Client: The target is a DUF1499 domain-containing protein from Rhodohalobacter sp.

Target sequence: MAVYFPLQGSQTSDIPSNPQMHPDIEECPDSPNCIVVSKRFETEADQLYEFLEKAIADLNPHESEADLSELKIKSVFKIPLFGFKDDVLAIVEADGANSVVHIKSSSRVGYSDLGVNRRRVKKIFRKLESYLIVLNNSD

Starting antibody Fv, numbered sequentially along each chain: VH: EVQLVESGGGLVQPGGSLRLSCAASGFTTPIKSLHWVRQAPGKGLEWVAYINTVWGKTSYADSVKGRFTISADTSKNTAYLQMNSLRAEDTAVYYCARNNVGGFGYFAYWGQGTLVTVSS VL: DIQMTQSPSSLSASVGDRVTITCRASQSITYRLAWYQQKPGKAPKLLIYSAIFLQSGVPSRFSGSRSGTDFTLTISSLQPEDFATYYCQQYFKDIKTFGQGTKVEIK

Backbone model:
Amino acid sequence: MAVYFPLQGSQTSDIPSNPQMHPDIEECPDSPNCIVVSKRFETEADQLYEFLEKAIADLNPHESEADLSELKIKSVFKIPLFGFKDDVLAIVEADGANSVVHIKSSSRVGYSDLGVNRRRVKKIFRKLESYLIVLNNSD
Amino acid sequence: EVQLVESGGGLVQPGGSLRLSCAASGFTTPIKSLHWVRQAPGKGLEWVAYINTVWGKTSYADSVKGRFTISADTSKNTAYLQMNSLRAEDTAVYYCARNNVGGFGYFAYWGQGTLVTVSS
Amino acid sequence: DIQMTQSPSSLSASVGDRVTITCRASQSITYRLAWYQQKPGKAPKLLIYSAIFLQSGVPSRFSGSRSGTDFTLTISSLQPEDFATYYCQQYFKDIKTFGQGTKVEIK
Repeated sequence: MAVYFPLQGSQTSDIPSNPQMHPDIEECPDSPNCIVVSKRFETEADQLYEFLEKAIADLNPHESEADLSELKIKSVFKIPLFGFKDDVLAIVEADGANSVVHIKSSSRVGYSDLGVNRRRVKKIFRKLESYLIVLNNSD
Repeated sequence: EVQLVESGGGLVQPGGSLRLSCAASGFTTPIKSLHWVRQAPGKGLEWVAYINTVWGKTSYADSVKGRFTISADTSKNTAYLQMNSLRAEDTAVYYCARNNVGGFGYFAYWGQGTLVTVSS
Repeated sequence: DIQMTQSPSSLSASVGDRVTITCRASQSITYRLAWYQQKPGKAPKLLIYSAIFLQSGVPSRFSGSRSGTDFTLTISSLQPEDFATYYCQQYFKDIKTFGQGTKVEIK
């Protein structure tokens, strides 16, 4: 019984339980082909944005364009079979010395995306986290 | 094969005007962002201007602000640099440059350059 | 504008030498720094982006590092094709600036 207390560390408290949506990101409609995720990182906003930019680029989007001063990226991903397109809007904002990234990934048409948008967002976060680990280890 | 090709360079008198073009080919999508970088003979590189049509942004180096205007025509896959009130110090090879998809502010792709000479 | 102070202005080296070139930014630019190689009569070639990442197709003897506002390009074993001029470039926000260049010459 007492052994469980150290294992319940504060990692869950580092994740916003009810994060405010960025005002420039519209909520998803009630459909499985749209996802919005926000996540906080313990790194400076400009630094997080640069790694986010690289994470998105590594997924080979059809198009991707940045607003470096506002820390925003718009990307288009093309589904190979039928040429369907998914839109990604990603925004980083400062949170004191830290930062928050907001990502919306949604399909332009249809209802079901077979989990493509969710998997894309997961890949982006995994790549972002891996670049932060590499950077910390390259000191 | 991806390419950026500059054109429109030449000899012009001080106070004159010139329009440079940067034509893109072989990229998967039309030009939506592009930079101009110049290099005076025997000198280093100097960034000049940037356009992004997705975010509706332009920016300019202080040395050209108010005199140069960058624009793009996505239907022609071409960017332009309108240079007015030219000065001797504007003499340079002008490169257009851009990134791969997702890379911003640094330049993976460069044209061959076009020479602008400003002299009386 | 953010000033990029590059050193040395030139150096002489032999094939096989380890070469180090530095840039100092006048303020924090995070990791938003690129390195380019330029040969006479040619457009610059991207070597390093984000201060530490090697561009595709660039030999592994090239590497980049950052310590605060100080940035370093290292060539671990200089090859004959590496004699060129090298530039750093910051891209922190909308305005870009280059260092003045470092010419690497054969000894």

Consultant: All structures and binding outcomes here come from computation, not measurement.

Client: What happens with heavy-chain G102->Q in CDR-H3, together with light-chain F92->P in CDR-L3?

Consultant: That variant is a far poorer predicted binder, so the parent sequence stays. G102 only grazes the target, while glutamine rests against target A57 and forms a backbone hydrogen bond with A66. Proline gives up F92's packing on target D46. Either swap could restrict its loop's shape, and their effects can't be separated.

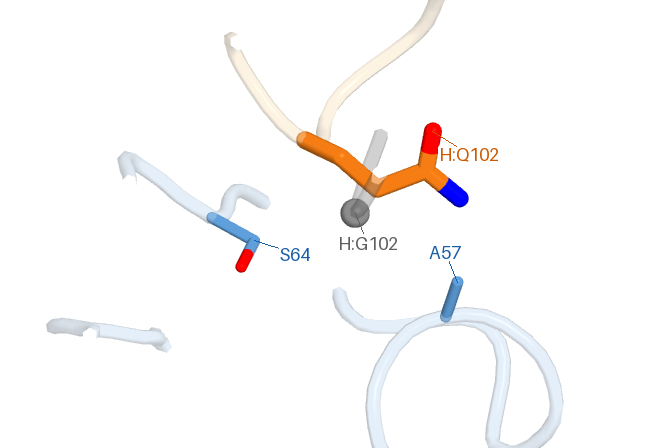
Heavy-chain G102->Q near target A57 and S64, with the old side chain gray, the new one orange and target residues blue. Here and below, any dashes link polar atoms that lie close in one sampled model; a bond that most other predictions lack is treated as absent in the text.

Client: And heavy-chain S33->R, in CDR-H1?

Consultant: Predicted binding is far poorer. Serine hydrogen-bonds to target E65, whereas the arginine variant can't be placed reliably on the target. A positive charge might seem to suit glutamate, but the long side chain probably lacks room.

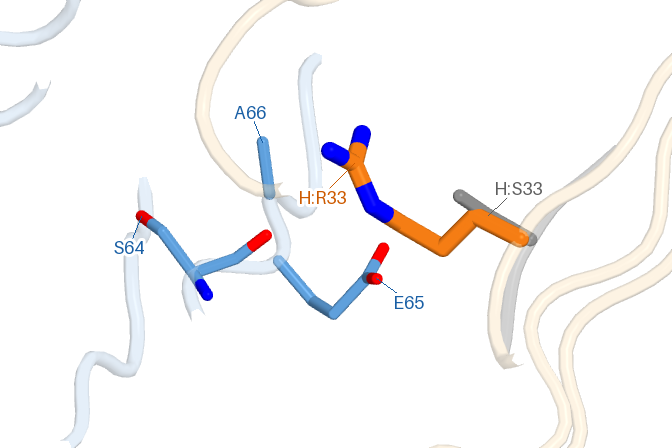
Heavy-chain S33->R, with the variant laid onto the earlier pose, beside target S64, E65 and A66.

Client: What about light-chain R32->T, in CDR-L1?

Consultant: It is a poorer predicted binder. Arginine forms a salt bridge with target D46, hydrogen-bonds to its backbone and lies against target Y49. Threonine merely brushes target E50, so this acidic helix seems to favor a long, positive side chain.

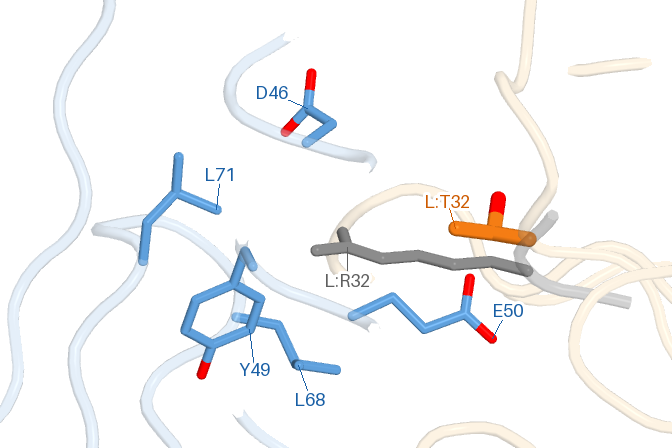
Light-chain R32->T with target D46, Y49, E50, L68 and L71.

Client: How does light-chain F53->I fare in CDR-L2?

Consultant: Predicted binding is essentially unchanged, and the parent sequence stays. Phenylalanine covers target F51 and K54, while isoleucine reaches only K54. Hydrogen bonds to target E50 shift from light-chain S50 and Y91 to T30 and Y31. The ring appears dispensable.

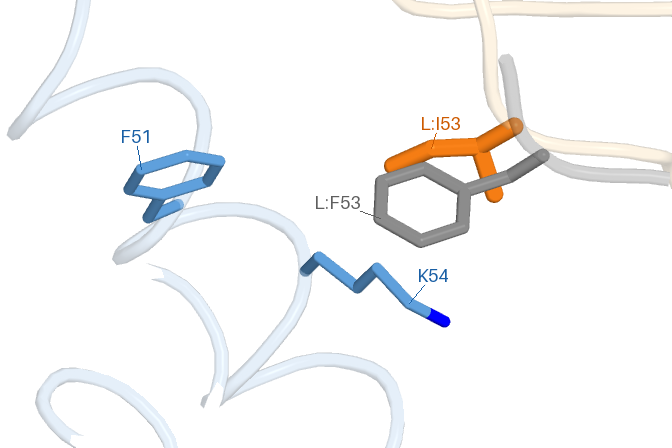
Light-chain F53->I beside target F51 and K54.

Client: Suppose heavy-chain F104->E, in CDR-H3, is paired with light-chain F92->Y?

Consultant: The pair gives a better predicted binder and becomes the parent sequence. Tyrosine's hydroxyl allows a hydrogen bond to target D46, where phenylalanine only packed. Glutamate loses F104's packing on target E53, S64, E65, A66 and I73, and sits near the like charge of E53. Those contacts don't explain a gain, and this variant alone can't assign credit to either swap.

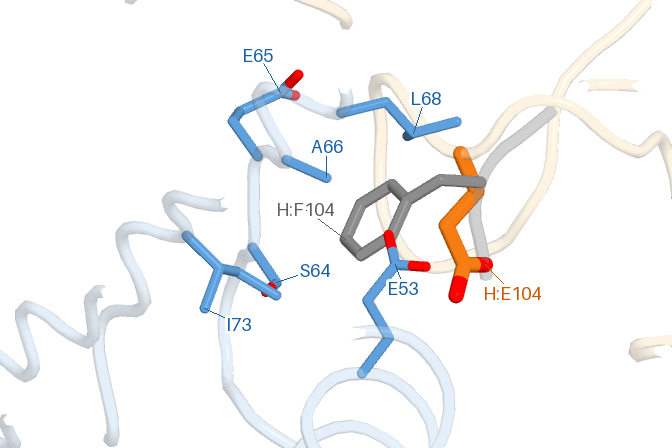
Heavy-chain F104->E among target E53, S64, E65, A66, L68 and I73.

Client: What does heavy-chain V101->L do in CDR-H3?

Consultant: It makes a comparable predicted binder, so valine stays. Both side chains contact target A57 and S64, and the longer leucine also reaches P61. A few hydrogen bonds appear elsewhere, without a net benefit.

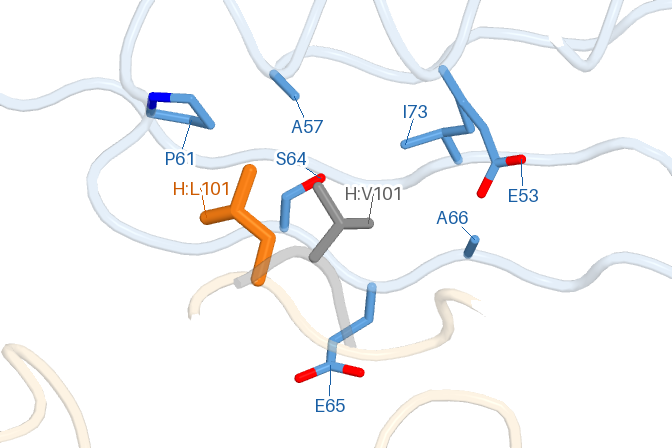
Heavy-chain V101->L with target E53, A57, P61, S64, E65, A66 and I73.

Client: And its neighbor, heavy-chain G102->V?

Consultant: This one is a poorer predicted binder. In the parent sequence, glycine makes backbone hydrogen bonds with target S64 and A66. Valine trades them for packing on target E53, A57, P61 and S64. Glycine's small size and flexibility may suit this loop, which would also fit the earlier glutamine variant.

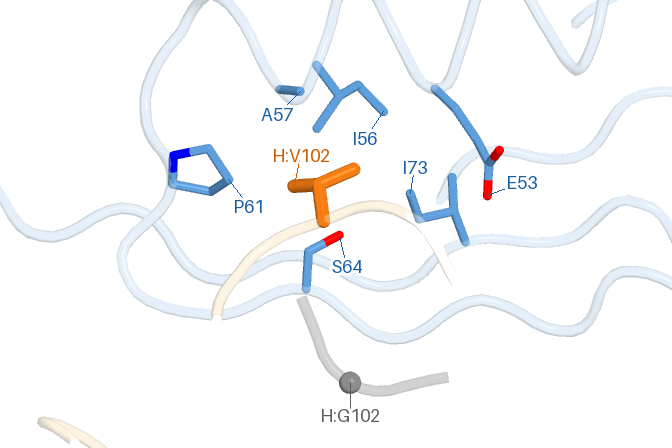
Heavy-chain G102->V, with the old binder laid onto the new pose, near target E53, I56, A57, P61, S64 and I73.

Client: What comes of heavy-chain T29->A, in CDR-H1?

Consultant: A better predicted binder results, and the swap joins the parent sequence. Alanine keeps threonine's packing on target H62 and E63 but drops its hydrogen bond to E63. Meanwhile, heavy-chain T28 gains a hydrogen bond to the backbone of target H62, and heavy-chain R98 a salt bridge with target E65. The smaller residue may let the loops settle against this strand.

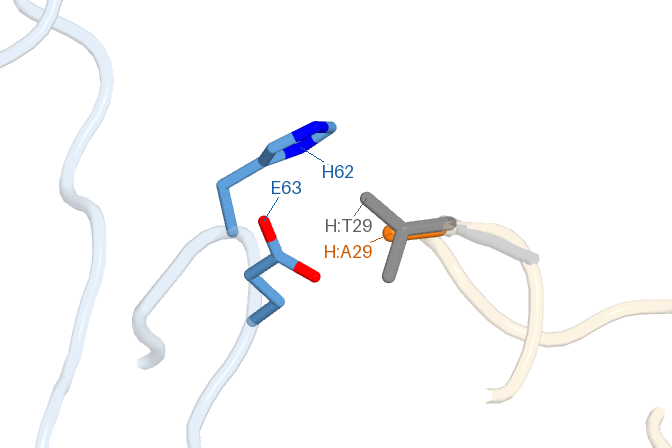
Heavy-chain T29->A against target H62 and E63.

Client: What about heavy-chain T28->I, in the same loop?

Consultant: The prediction hardly moves, so threonine remains. Isoleucine still leans on target H62 but has no hydroxyl to bond with its backbone. That new hydrogen bond therefore seems to contribute little.

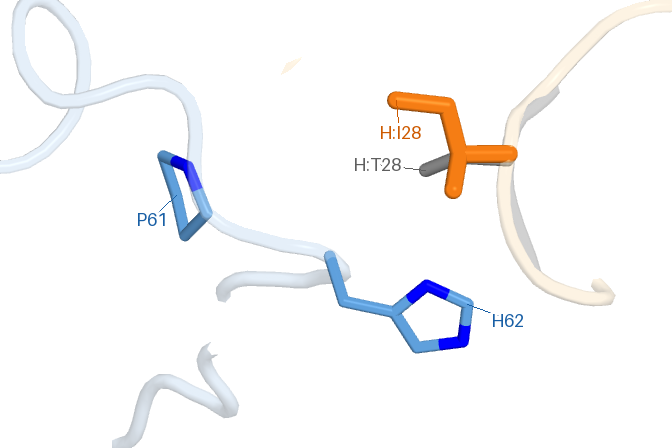
Heavy-chain T28->I near target P61 and H62.

Client: And light-chain Y91->A, in CDR-L3?

Consultant: That is a better predicted binder, and alanine is carried forward. By this stage tyrosine only skims target E50 and L68, and alanine skims just L68. The larger changes are in CDR-H3. Heavy-chain V101 now contacts target P61, and heavy-chain E104 gains a backbone hydrogen bond to target E53, its charge now lying near E65 instead. Heavy-chain G102 loses both backbone bonds, so they are apparently not essential. Removing the ring may give CDR-H3 room to shift.

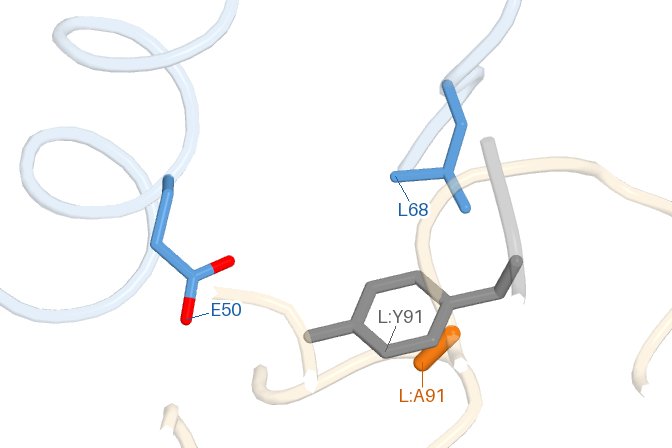
Light-chain Y91->A with target E50 and L68.

Client: How about light-chain I52->F, in CDR-L2?

Consultant: It is neither a better nor a poorer predicted binder, and isn't kept. Isoleucine hardly reaches target S138, while phenylalanine settles against target F51 and L135. The extra hydrophobic contact brings no evident advantage.

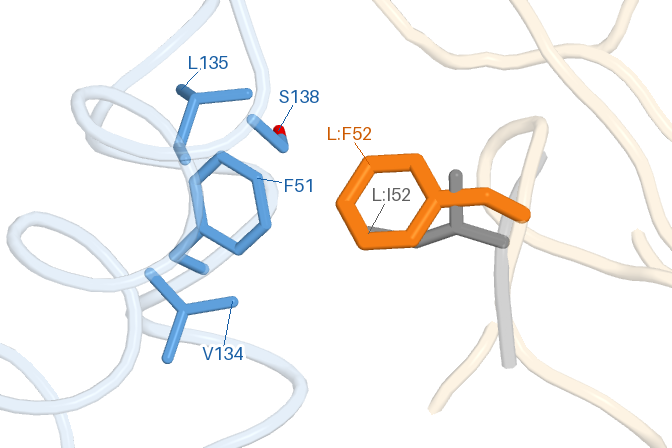
Light-chain I52->F near target F51, V134, L135 and S138.

Client: What happens with heavy-chain E104->V?

Consultant: The variant is a far poorer predicted binder. Valine removes the like charge near target E65 and keeps contact with A66, but loses the packing on L68 and the backbone hydrogen bond to E53. Two light-chain contacts, with target Q47 and Y131, also vanish. A short, branched residue may disturb the loop's shape, though why an acid does well among acids remains unclear.

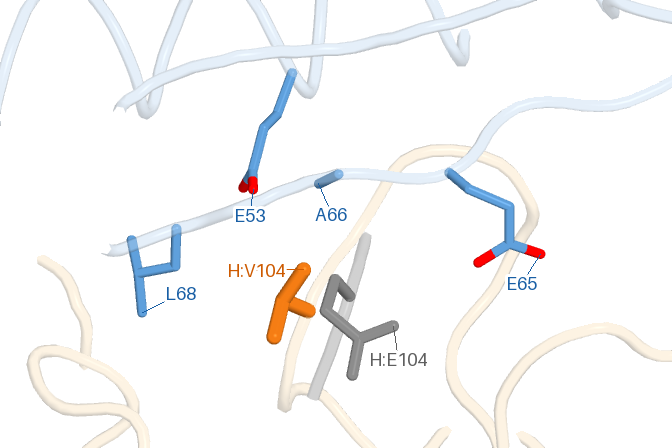
Heavy-chain E104->V with target E53, E65, A66 and L68.

Client: And reverting with light-chain Y92->F?

Consultant: Predicted binding stays level, and tyrosine is retained. The hydrogen bond to target D46 goes, but the ring still rests on that residue. The hydroxyl looks optional, hinting that heavy-chain F104->E mattered more in the earlier pair, although the parent sequence has changed since.

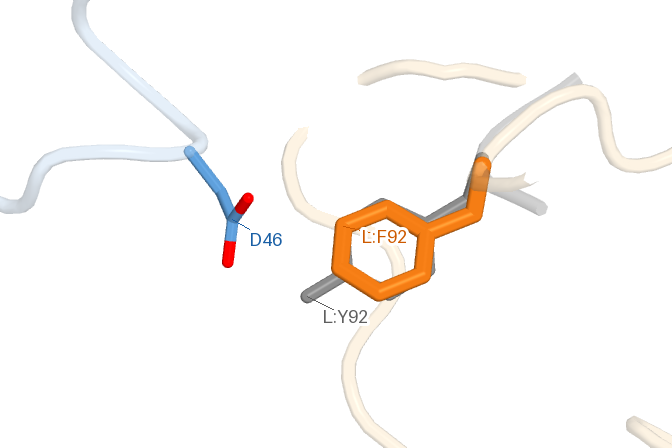
Light-chain Y92->F beside target D46.

Client: What about heavy-chain R98->N with heavy-chain Y106->N, both in CDR-H3?

Consultant: Together they make a far poorer predicted binder. R98's salt bridge with target E65 disappears, as do Y106's hydrogen bond and packing with target E50. Neither asparagine holds a lasting contact, and heavy-chain E104 loses its backbone bond to target E53. Short, neutral side chains probably can't reach these acids, but either swap could account for the drop.

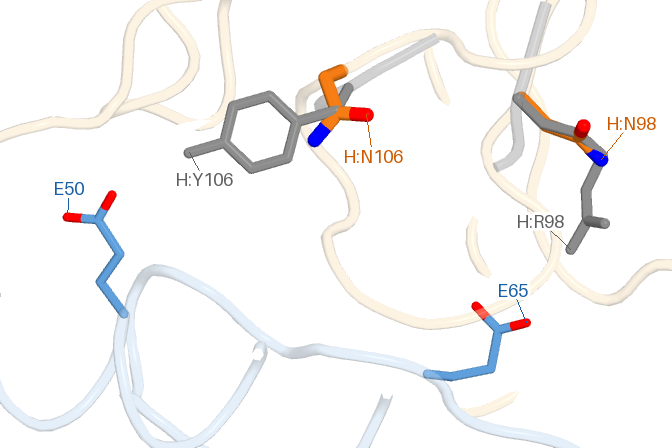
Heavy-chain R98->N and Y106->N with target E50 and E65.

Client: How does heavy-chain K57->F do in CDR-H2?

Consultant: It is a similar predicted binder, so lysine stays. Lysine forms a salt bridge with target D67 and a hydrogen bond to S69, while phenylalanine only grazes D67. Light-chain D94 picks up a hydrogen bond to target S69, which may partly compensate.

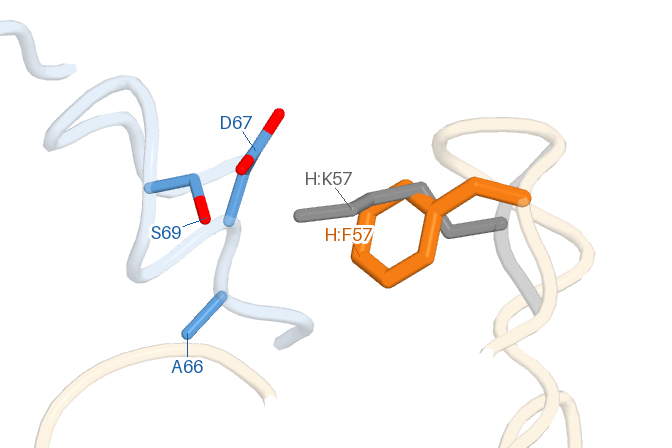
Heavy-chain K57->F near target A66, D67 and S69.

Client: And heavy-chain V54->I, also in CDR-H2?

Consultant: Predicted binding shows no real change, and valine is kept. Both residues lie against target E65 and K74, so the extra carbon seems to find nothing new.

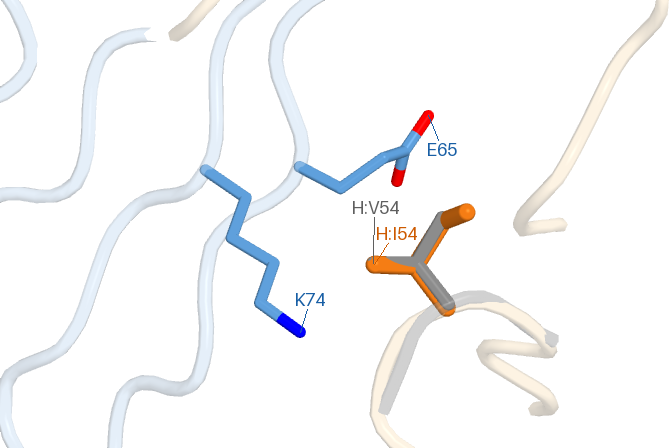
Heavy-chain V54->I against target E65 and K74.

Client: Which design is best overall?

Consultant: The one carrying heavy-chain T29->A and F104->E with light-chain Y91->A and F92->Y. It is a far better predicted binder than the start, with a confidently modelled interface.

Final sequence: VH: EVQLVESGGGLVQPGGSLRLSCAASGFTAPIKSLHWVRQAPGKGLEWVAYINTVWGKTSYADSVKGRFTISADTSKNTAYLQMNSLRAEDTAVYYCARNNVGGEGYFAYWGQGTLVTVSS VL: DIQMTQSPSSLSASVGDRVTITCRASQSITYRLAWYQQKPGKAPKLLIYSAIFLQSGVPSRFSGSRSGTDFTLTISSLQPEDFATYYCQQAYKDIKTFGQGTKVEIK

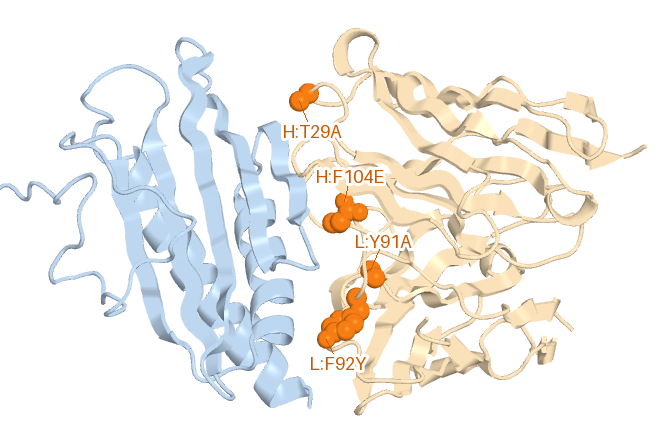
The whole final complex, with the target pale blue, the binder pale orange and side chains that differ from the start as orange spheres.

Client: So what does this target want from a binder?

Consultant: The predictions favor positive charges and hydrogen-bond donors facing two acidic patches. On the target's strand, E65 is met by heavy-chain S33, N52 and R98, and E63 by heavy-chain K32. Heavy-chain W55 spreads across target E65 to D67 and K72 to K74, though W55, K32 and N52 go untested. On the target's helix, light-chain R32 now pairs with E50 and E53, heavy-chain Y106 bonds to E50, and an aromatic ring at light-chain 92 covers D46.

The predictions also favor small residues at heavy-chain 29, 33 and 102 and light-chain 91, and glutamate at heavy-chain 104. Heavy-chain 28, 54, 57 and 101 and light-chain 52 and 53 tolerate the swaps tried. The changes to avoid are arginine at heavy-chain 33, valine at heavy-chain 102 or 104, threonine at light-chain 32, and two pairs: heavy-chain G102->Q with light-chain F92->P, and asparagines at heavy-chain 98 and 106.